The target is an SprT-like domain-containing protein from Alphaproteobacteria.

Target sequence: MDRVIWCDKGWQPMYFGFCPSEKAWKKEVKRLGHIDAEYPTNAGTCTVFHETKGWGECILVTIADGAESERNMLEIVGLLVHEATHVWQYILKHMGEKSPSAEFEAYSMQAISMALVQAFDKTRGLPK

Starting minibinder sequence: SNYLEVEIEFKGRTFVIETPKGSDFHFIGEKVGDKIDEQFLSIDDDEEVDELYKIADEAVEKVN

Nothing here was measured experimentally, and both the structures and the binding effects are computational predictions.

## Design 1: D24N

D24N removed the charge from a binder loop residue that formed a salt bridge with target K53. Predicted binding was reduced, and the starting design remained the baseline. The variant could not be placed reliably on the target. Asparagine is about the size of aspartate, so the missing charge is the likely cause.

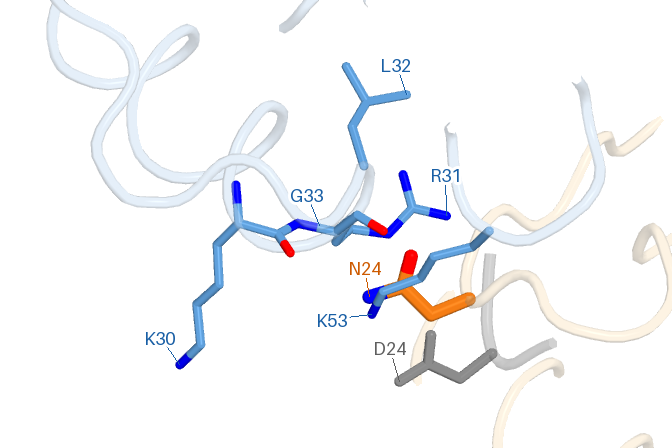
D24N laid onto the earlier pose near target R31, L32 and K53, with the old side chain gray, the new one orange and target residues blue. In every panel, a dashed line is a polar contact in that particular model; the text follows the consensus of the predictions, so the two can differ.

## Design 2: N2D

N2D added a negative charge near the binder's N-terminus, at a loop position with no steady target contact. Predicted binding was essentially unchanged, and the edit was not kept. The aspartate found no partner either. Elsewhere, binder Q39 gained hydrogen bonds to target R3 and Q118, without evident benefit.

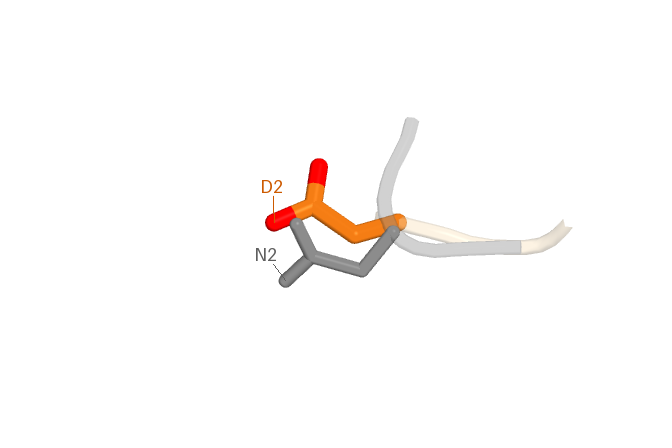
N2D, with no target residue close enough to be drawn.

## Design 3: S23T

Binder S23, in a loop, hydrogen-bonded to the backbone of target K53, and S23T added a methyl group beside its hydroxyl. Computed binding went down, so serine stayed. No dependable binding mode emerged. Threonine can make the same bond in principle, but its branching may have made the required geometry harder to reach.

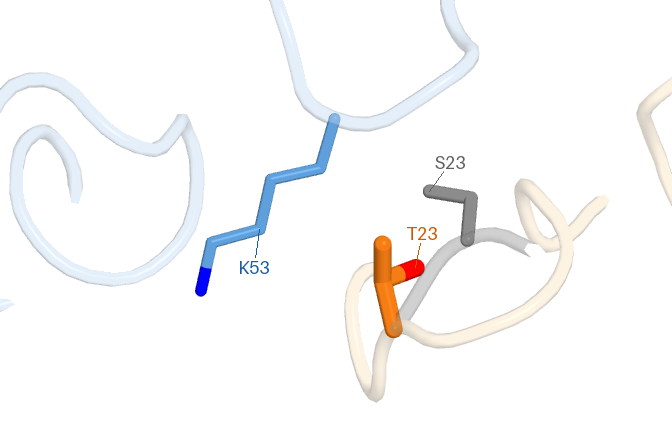
S23T beside target K53.

## Design 4: D46K

D46K reversed a charge in the binder's helix, where the aspartate lay against target M1 and D2 and hydrogen-bonded to the D2 backbone. The predicted effect was negative, and the edit was dropped. The variant's placement was uncertain. A long lysine probably could not reproduce that bond, and target R3 nearby may have repelled it.

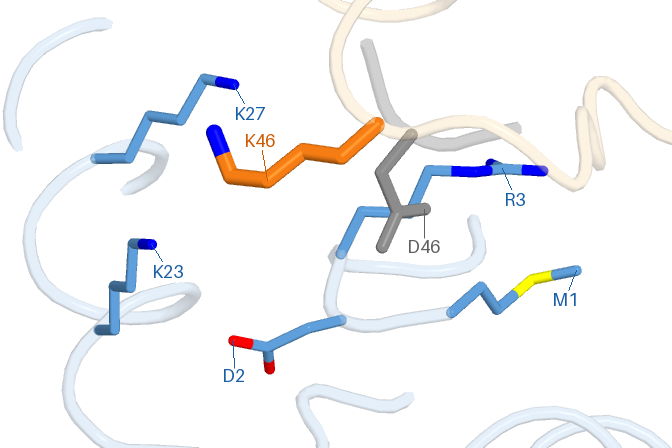
D46K laid onto the earlier pose, with target M1, D2, R3, K23 and K27.

## Design 5: H26L

H26L put an aliphatic side chain in place of a loop histidine that only grazed target R31. The modelled interface deteriorated, leaving the baseline as it was. There was no reliable pose to inspect, and the histidine's faint contact does not explain the loss, though its flat ring may have mattered to the loop.

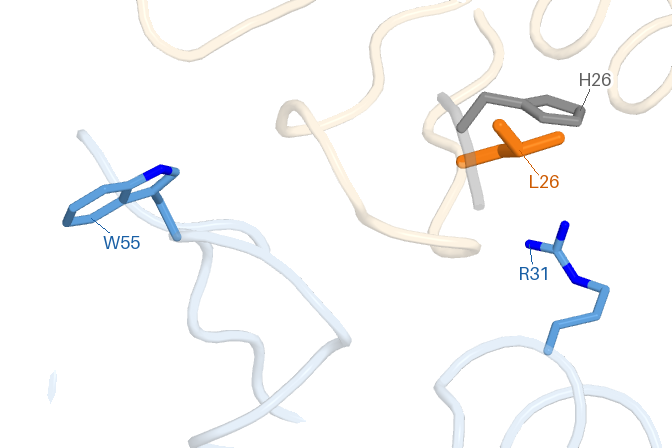
H26L with target R31 and W55.

## Design 6: F40L

F40L shrank a binder loop residue whose ring made only marginal contact with target R3. Predicted binding improved, and this became the baseline. Binder L40 now made a backbone hydrogen bond to target R3, and binder E38 made one to target D8, although binder D37 also came close to that like charge. Since the new bonds used the binder's main chain, the smaller side chain probably helped by letting the loop settle against the target.

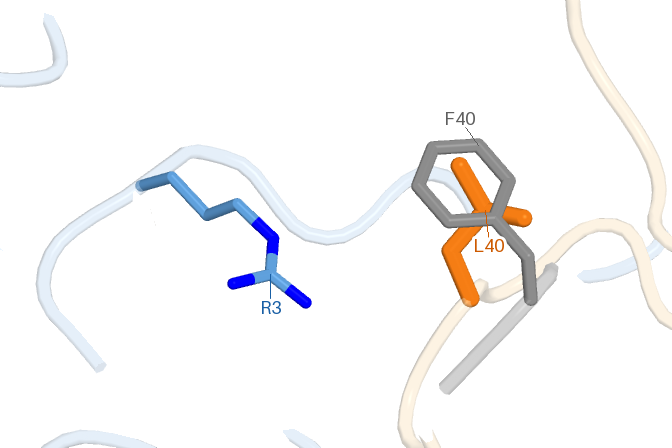
F40L next to target R3.

## Design 7: L40R

L40R placed a long, charged side chain at the same position, whose backbone was bonded to target R3. Computed binding went down sharply, and leucine was retained. The complex could no longer be modelled with confidence. Repulsion from target R3 is a plausible reason, as is the loss of a hydrophobic residue that supported the loop.

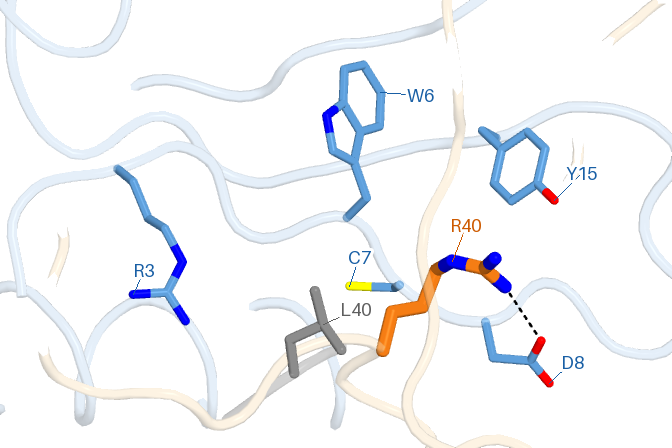
L40R with target R3, W6, C7, D8 and Y15.

## Design 8: F27L/L41V

F27L/L41V trimmed two hydrophobic binder residues. F27, on the third strand, rested against target W6, Y15, W55 and C58, while loop residue L41 touched target M1, I5, Q118 and K122. The predicted effect was strongly negative, and neither edit was kept. No convincing pose was found. Shorter side chains may have left both patches underfilled, but their shares of the loss cannot be separated.

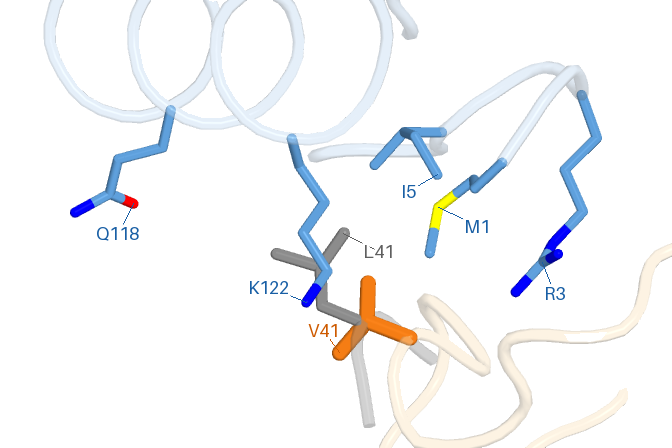
L41V among target M1, R3, I5, Q118 and K122.

## Design 9: T19M

T19M changed a residue on the binder's second strand that just brushed target W55. Predicted binding was greatly reduced, so threonine stayed. The variant had no trustworthy pose, and so light a contact does not account for the result. Threonine favors strands, and replacing it may have disturbed its binder neighbors E18 and P20, which both met target W55 in the starting design.

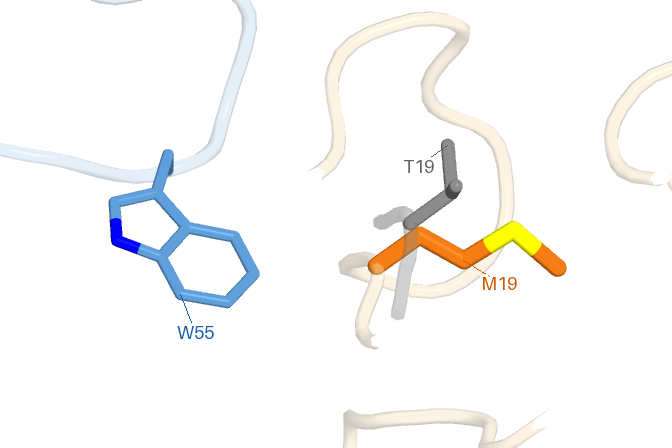
T19M near target W55.

## Design 10: F25S/D37P

In F25S/D37P, the first edit removed a loop ring that contacted target R31, L32, K53 and W55, at a position with a backbone hydrogen bond to W55. The second replaced an aspartate on the fourth strand, close to the like charge of target D8. The modelled interface deteriorated severely, and the pair was discarded. The binding mode became unclear. Serine probably gave up much of the packing, and proline, lacking a backbone NH, may have disrupted the strand. Either could be responsible.

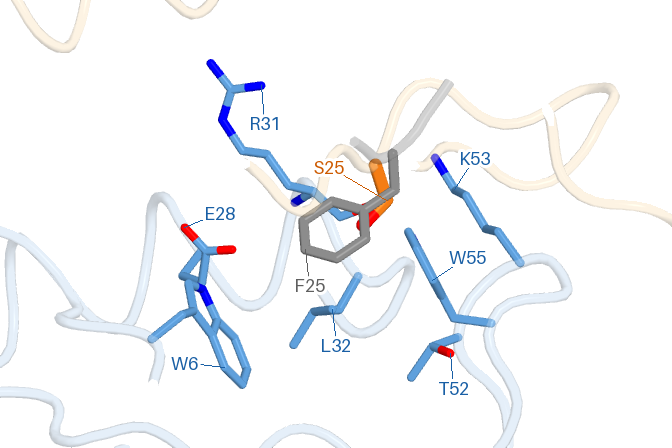
F25S with target residues including R31, L32, K53 and W55.

## Design 11: I43N/V49Y

I43N/V49Y altered two binder residues that met target R3, loop residue I43 through a backbone hydrogen bond and helix residue V49 through packing. Computed binding fell steeply, and the baseline stood. The prediction did not settle on a bound arrangement. A polar asparagine may have loosened the loop, or the bulky tyrosine may have crowded target R3, but neither edit was tried alone.

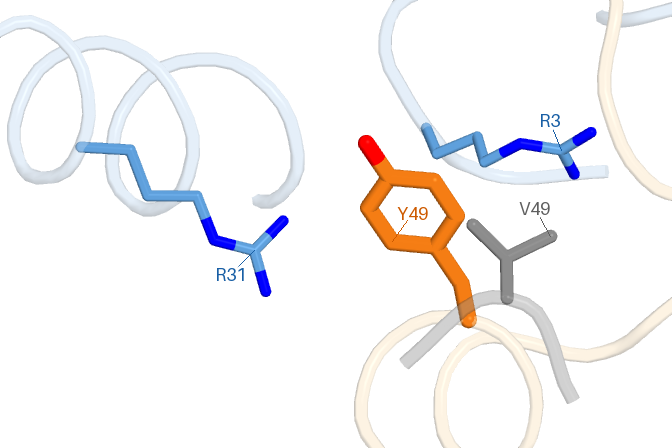
V49Y with target R3 and R31.

## Design 12: F27L/E38N

F27L/E38N again replaced the ring lying against target W6, Y15, W55 and C58, and also shortened a loop glutamate. Binder E38 touched target D8 and Y15 and hydrogen-bonded to Y15, to the K9 backbone and, through its own backbone, to the like-charged D8. Predicted binding was reduced, and both edits were dropped.

Binder L27 reached only target Y15, and binder N38 kept only its packing against target D8. Both side chains seem to have been too small to preserve the old contacts, though which loss mattered more is unknown.

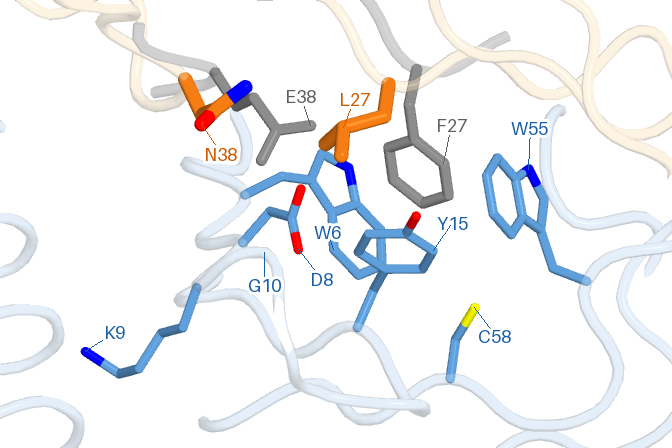
F27L/E38N with target residues including W6, D8, K9, Y15, W55 and C58.

## Design 13: H26F

H26F returned to the loop histidine, which had no consistent target contact in this baseline. The modelled interface improved, and the edit was carried forward with F40L. Binder F26 made a backbone hydrogen bond to target R31, and binder Q39 gained one to target R3. Binder D37 moved away from target D8, while binder F25 lost its backbone bond to target W55 and binder F27 lost touch with target C58.

Leucine had lowered predicted binding here, albeit before F40L, so hydrophobicity alone seems insufficient. A flat, nonpolar ring may favor a loop shape that presents the backbone to target R31.

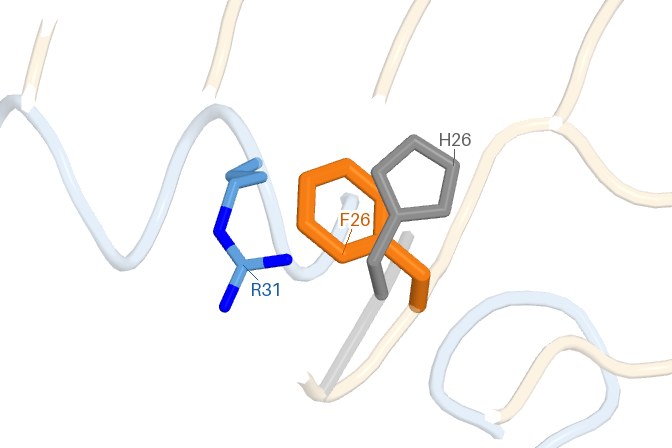
H26F beside target R31.

## Design 14: F26Y

F26Y added a hydroxyl to the new ring, at the position whose backbone bonded to target R31. The predicted effect was negative, so phenylalanine stayed. Tyrosine kept the same bond, and the contacts therefore do not explain the difference. The position may simply disfavor a polar tip on the ring.

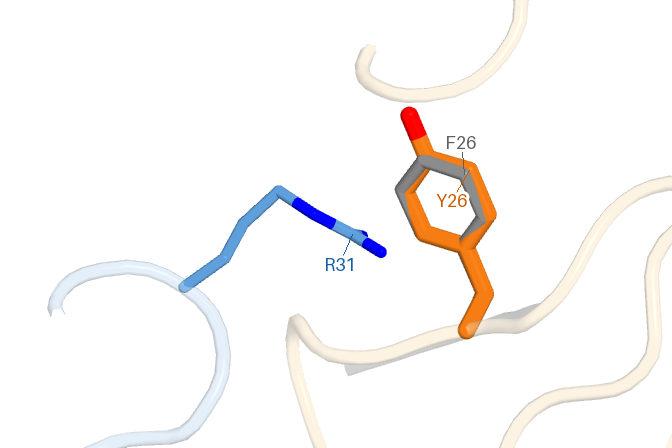
F26Y beside target R31.

## Design 15: E38Q

E38Q neutralized the loop glutamate, which in this baseline lay against target Y15 and the negatively charged D8. Computed binding stayed about level, and the edit was not adopted. The glutamine touched target D8, K9 and Y15, with a hydrogen bond to Y15 and a backbone bond to D8. However, binder D37 moved back toward target D8, so one repulsion may have been traded for another.

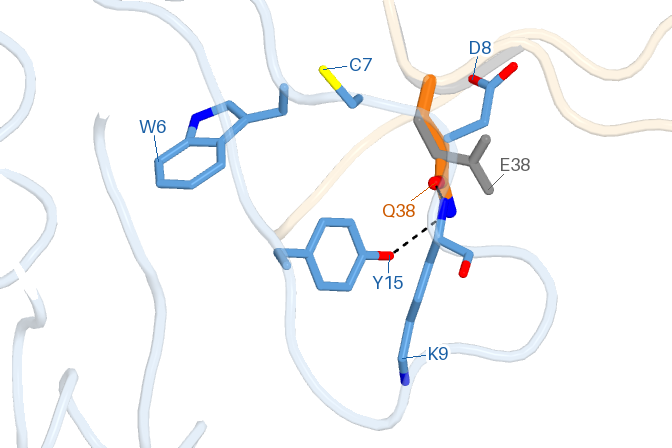
E38Q with target W6, C7, D8, K9 and Y15.

## Design 16: F25Y

F25Y added a hydroxyl to the loop ring nestled among target R31, L32, K53 and W55. Predicted binding was greatly reduced, and the edit was rejected. Yet the tyrosine kept those contacts and hydrogen-bonded to target E28, and binder D44 gained a salt bridge with target K122. The contacts alone do not explain the loss. Possibly, taking the hydroxyl out of water and fitting it into a snug site cost more than the new bond returned.

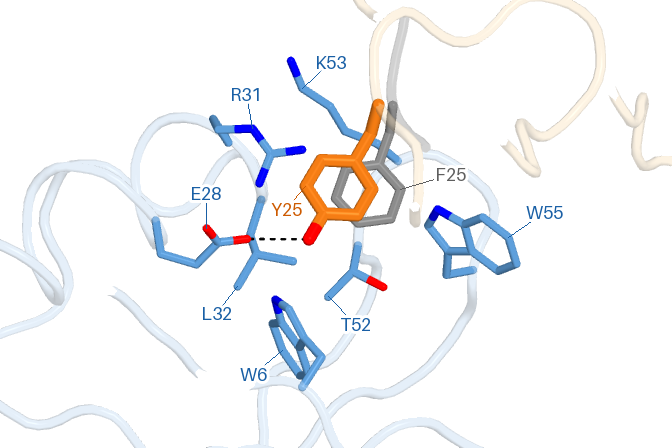
F25Y with target residues including E28, R31, L32, K53 and W55.

## Design 17: E18R/E38V

E18R/E38V replaced two binder glutamates that both sat near target D8. E18, on the second strand, also hydrogen-bonded to target Y15 and leaned on W55, while loop residue E38 touched target D8 and Y15. Computed binding went up substantially, and both edits joined the baseline.

Binder R18 formed a salt bridge with target D8 and preserved the Y15 and W55 contacts, and binder V38 fitted against target C7, D8 and Y15. Binder F25 also reached target T52. Target R3 gained a salt bridge with binder D46 and a backbone bond from I43, while losing the one from Q39.

Turning repulsion around target D8 into attraction is the likely explanation. The neutral result of E38Q suggests that removing that one charge was not enough, but it does not show how much the arginine and the valine each contributed.

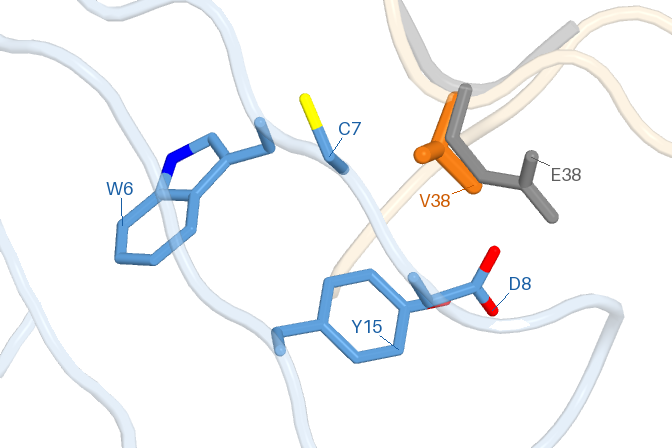
E38V with target W6, C7, D8 and Y15.

## Design 18: L41F

L41F enlarged the loop residue that touched target M1, I5, Q118 and K122. Predicted binding showed no real change, so leucine stayed. The ring met the same target residues, and binder V38 gained contact with target W6. A backbone bond to target R3 passed from binder I43 to Q39. This patch appears to have room for a larger hydrophobic residue without rewarding it.

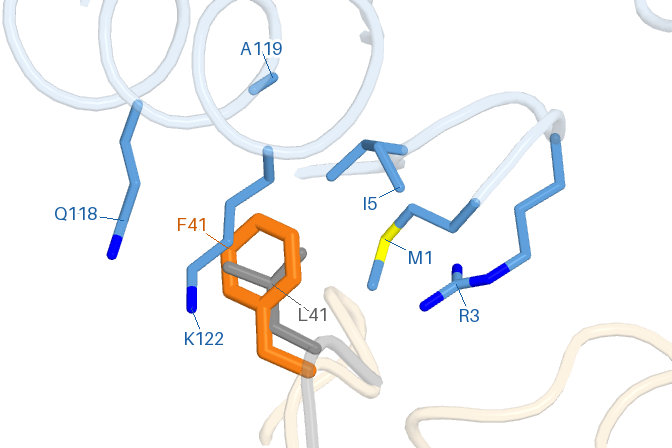
L41F among target M1, R3, I5, Q118, A119 and K122.

## The final design and what the target favors

The best design was design 17, which carried E18R/H26F/E38V/F40L relative to the start. Its predicted binding was greatly improved over the starting minibinder, and its interface was modelled with confidence.

Final sequence: SNYLEVEIEFKGRTFVIRTPKGSDFFFIGEKVGDKIDVQLLSIDDDEEVDELYKIADEAVEKVN

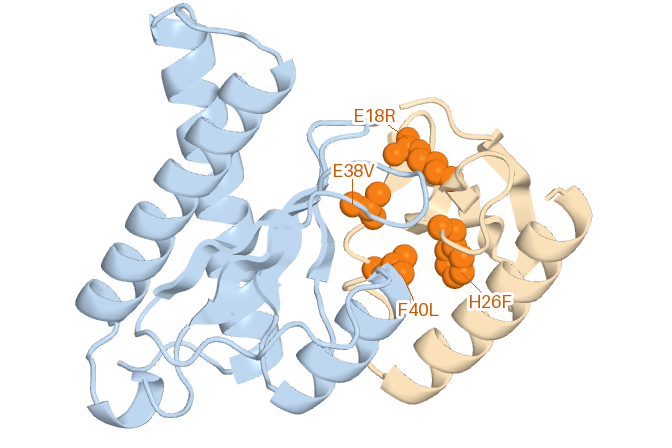
The whole final complex, with the target pale blue, the binder pale orange and the side chains that differ from the start as orange spheres.

The predictions favor an aromatic center, with binder F25 among target R31, L32, T52, K53 and W55, and binder F27 against target W6, Y15 and W55. Between them, phenylalanine was the best residue tried at binder position 26. Next to this center, binder S23 and D24 hold target K53 with a small hydroxyl side chain and a negative charge. Around target D8, the favored combination is arginine at binder position 18 with valine at 38. Toward the target's N-terminus, the models prefer leucine at binder position 40, accept leucine or phenylalanine at 41, and favor aspartate over lysine at 46.

The predictions argue against crowding acidic residues around target D8, placing positive charges near target R3, putting tyrosine at binder position 25 or 26, and replacing binder T19 with methionine. Shrinking binder F25, F27 or L41 also looks risky, as do D37P, I43N and V49Y, although each of those was seen only alongside another edit.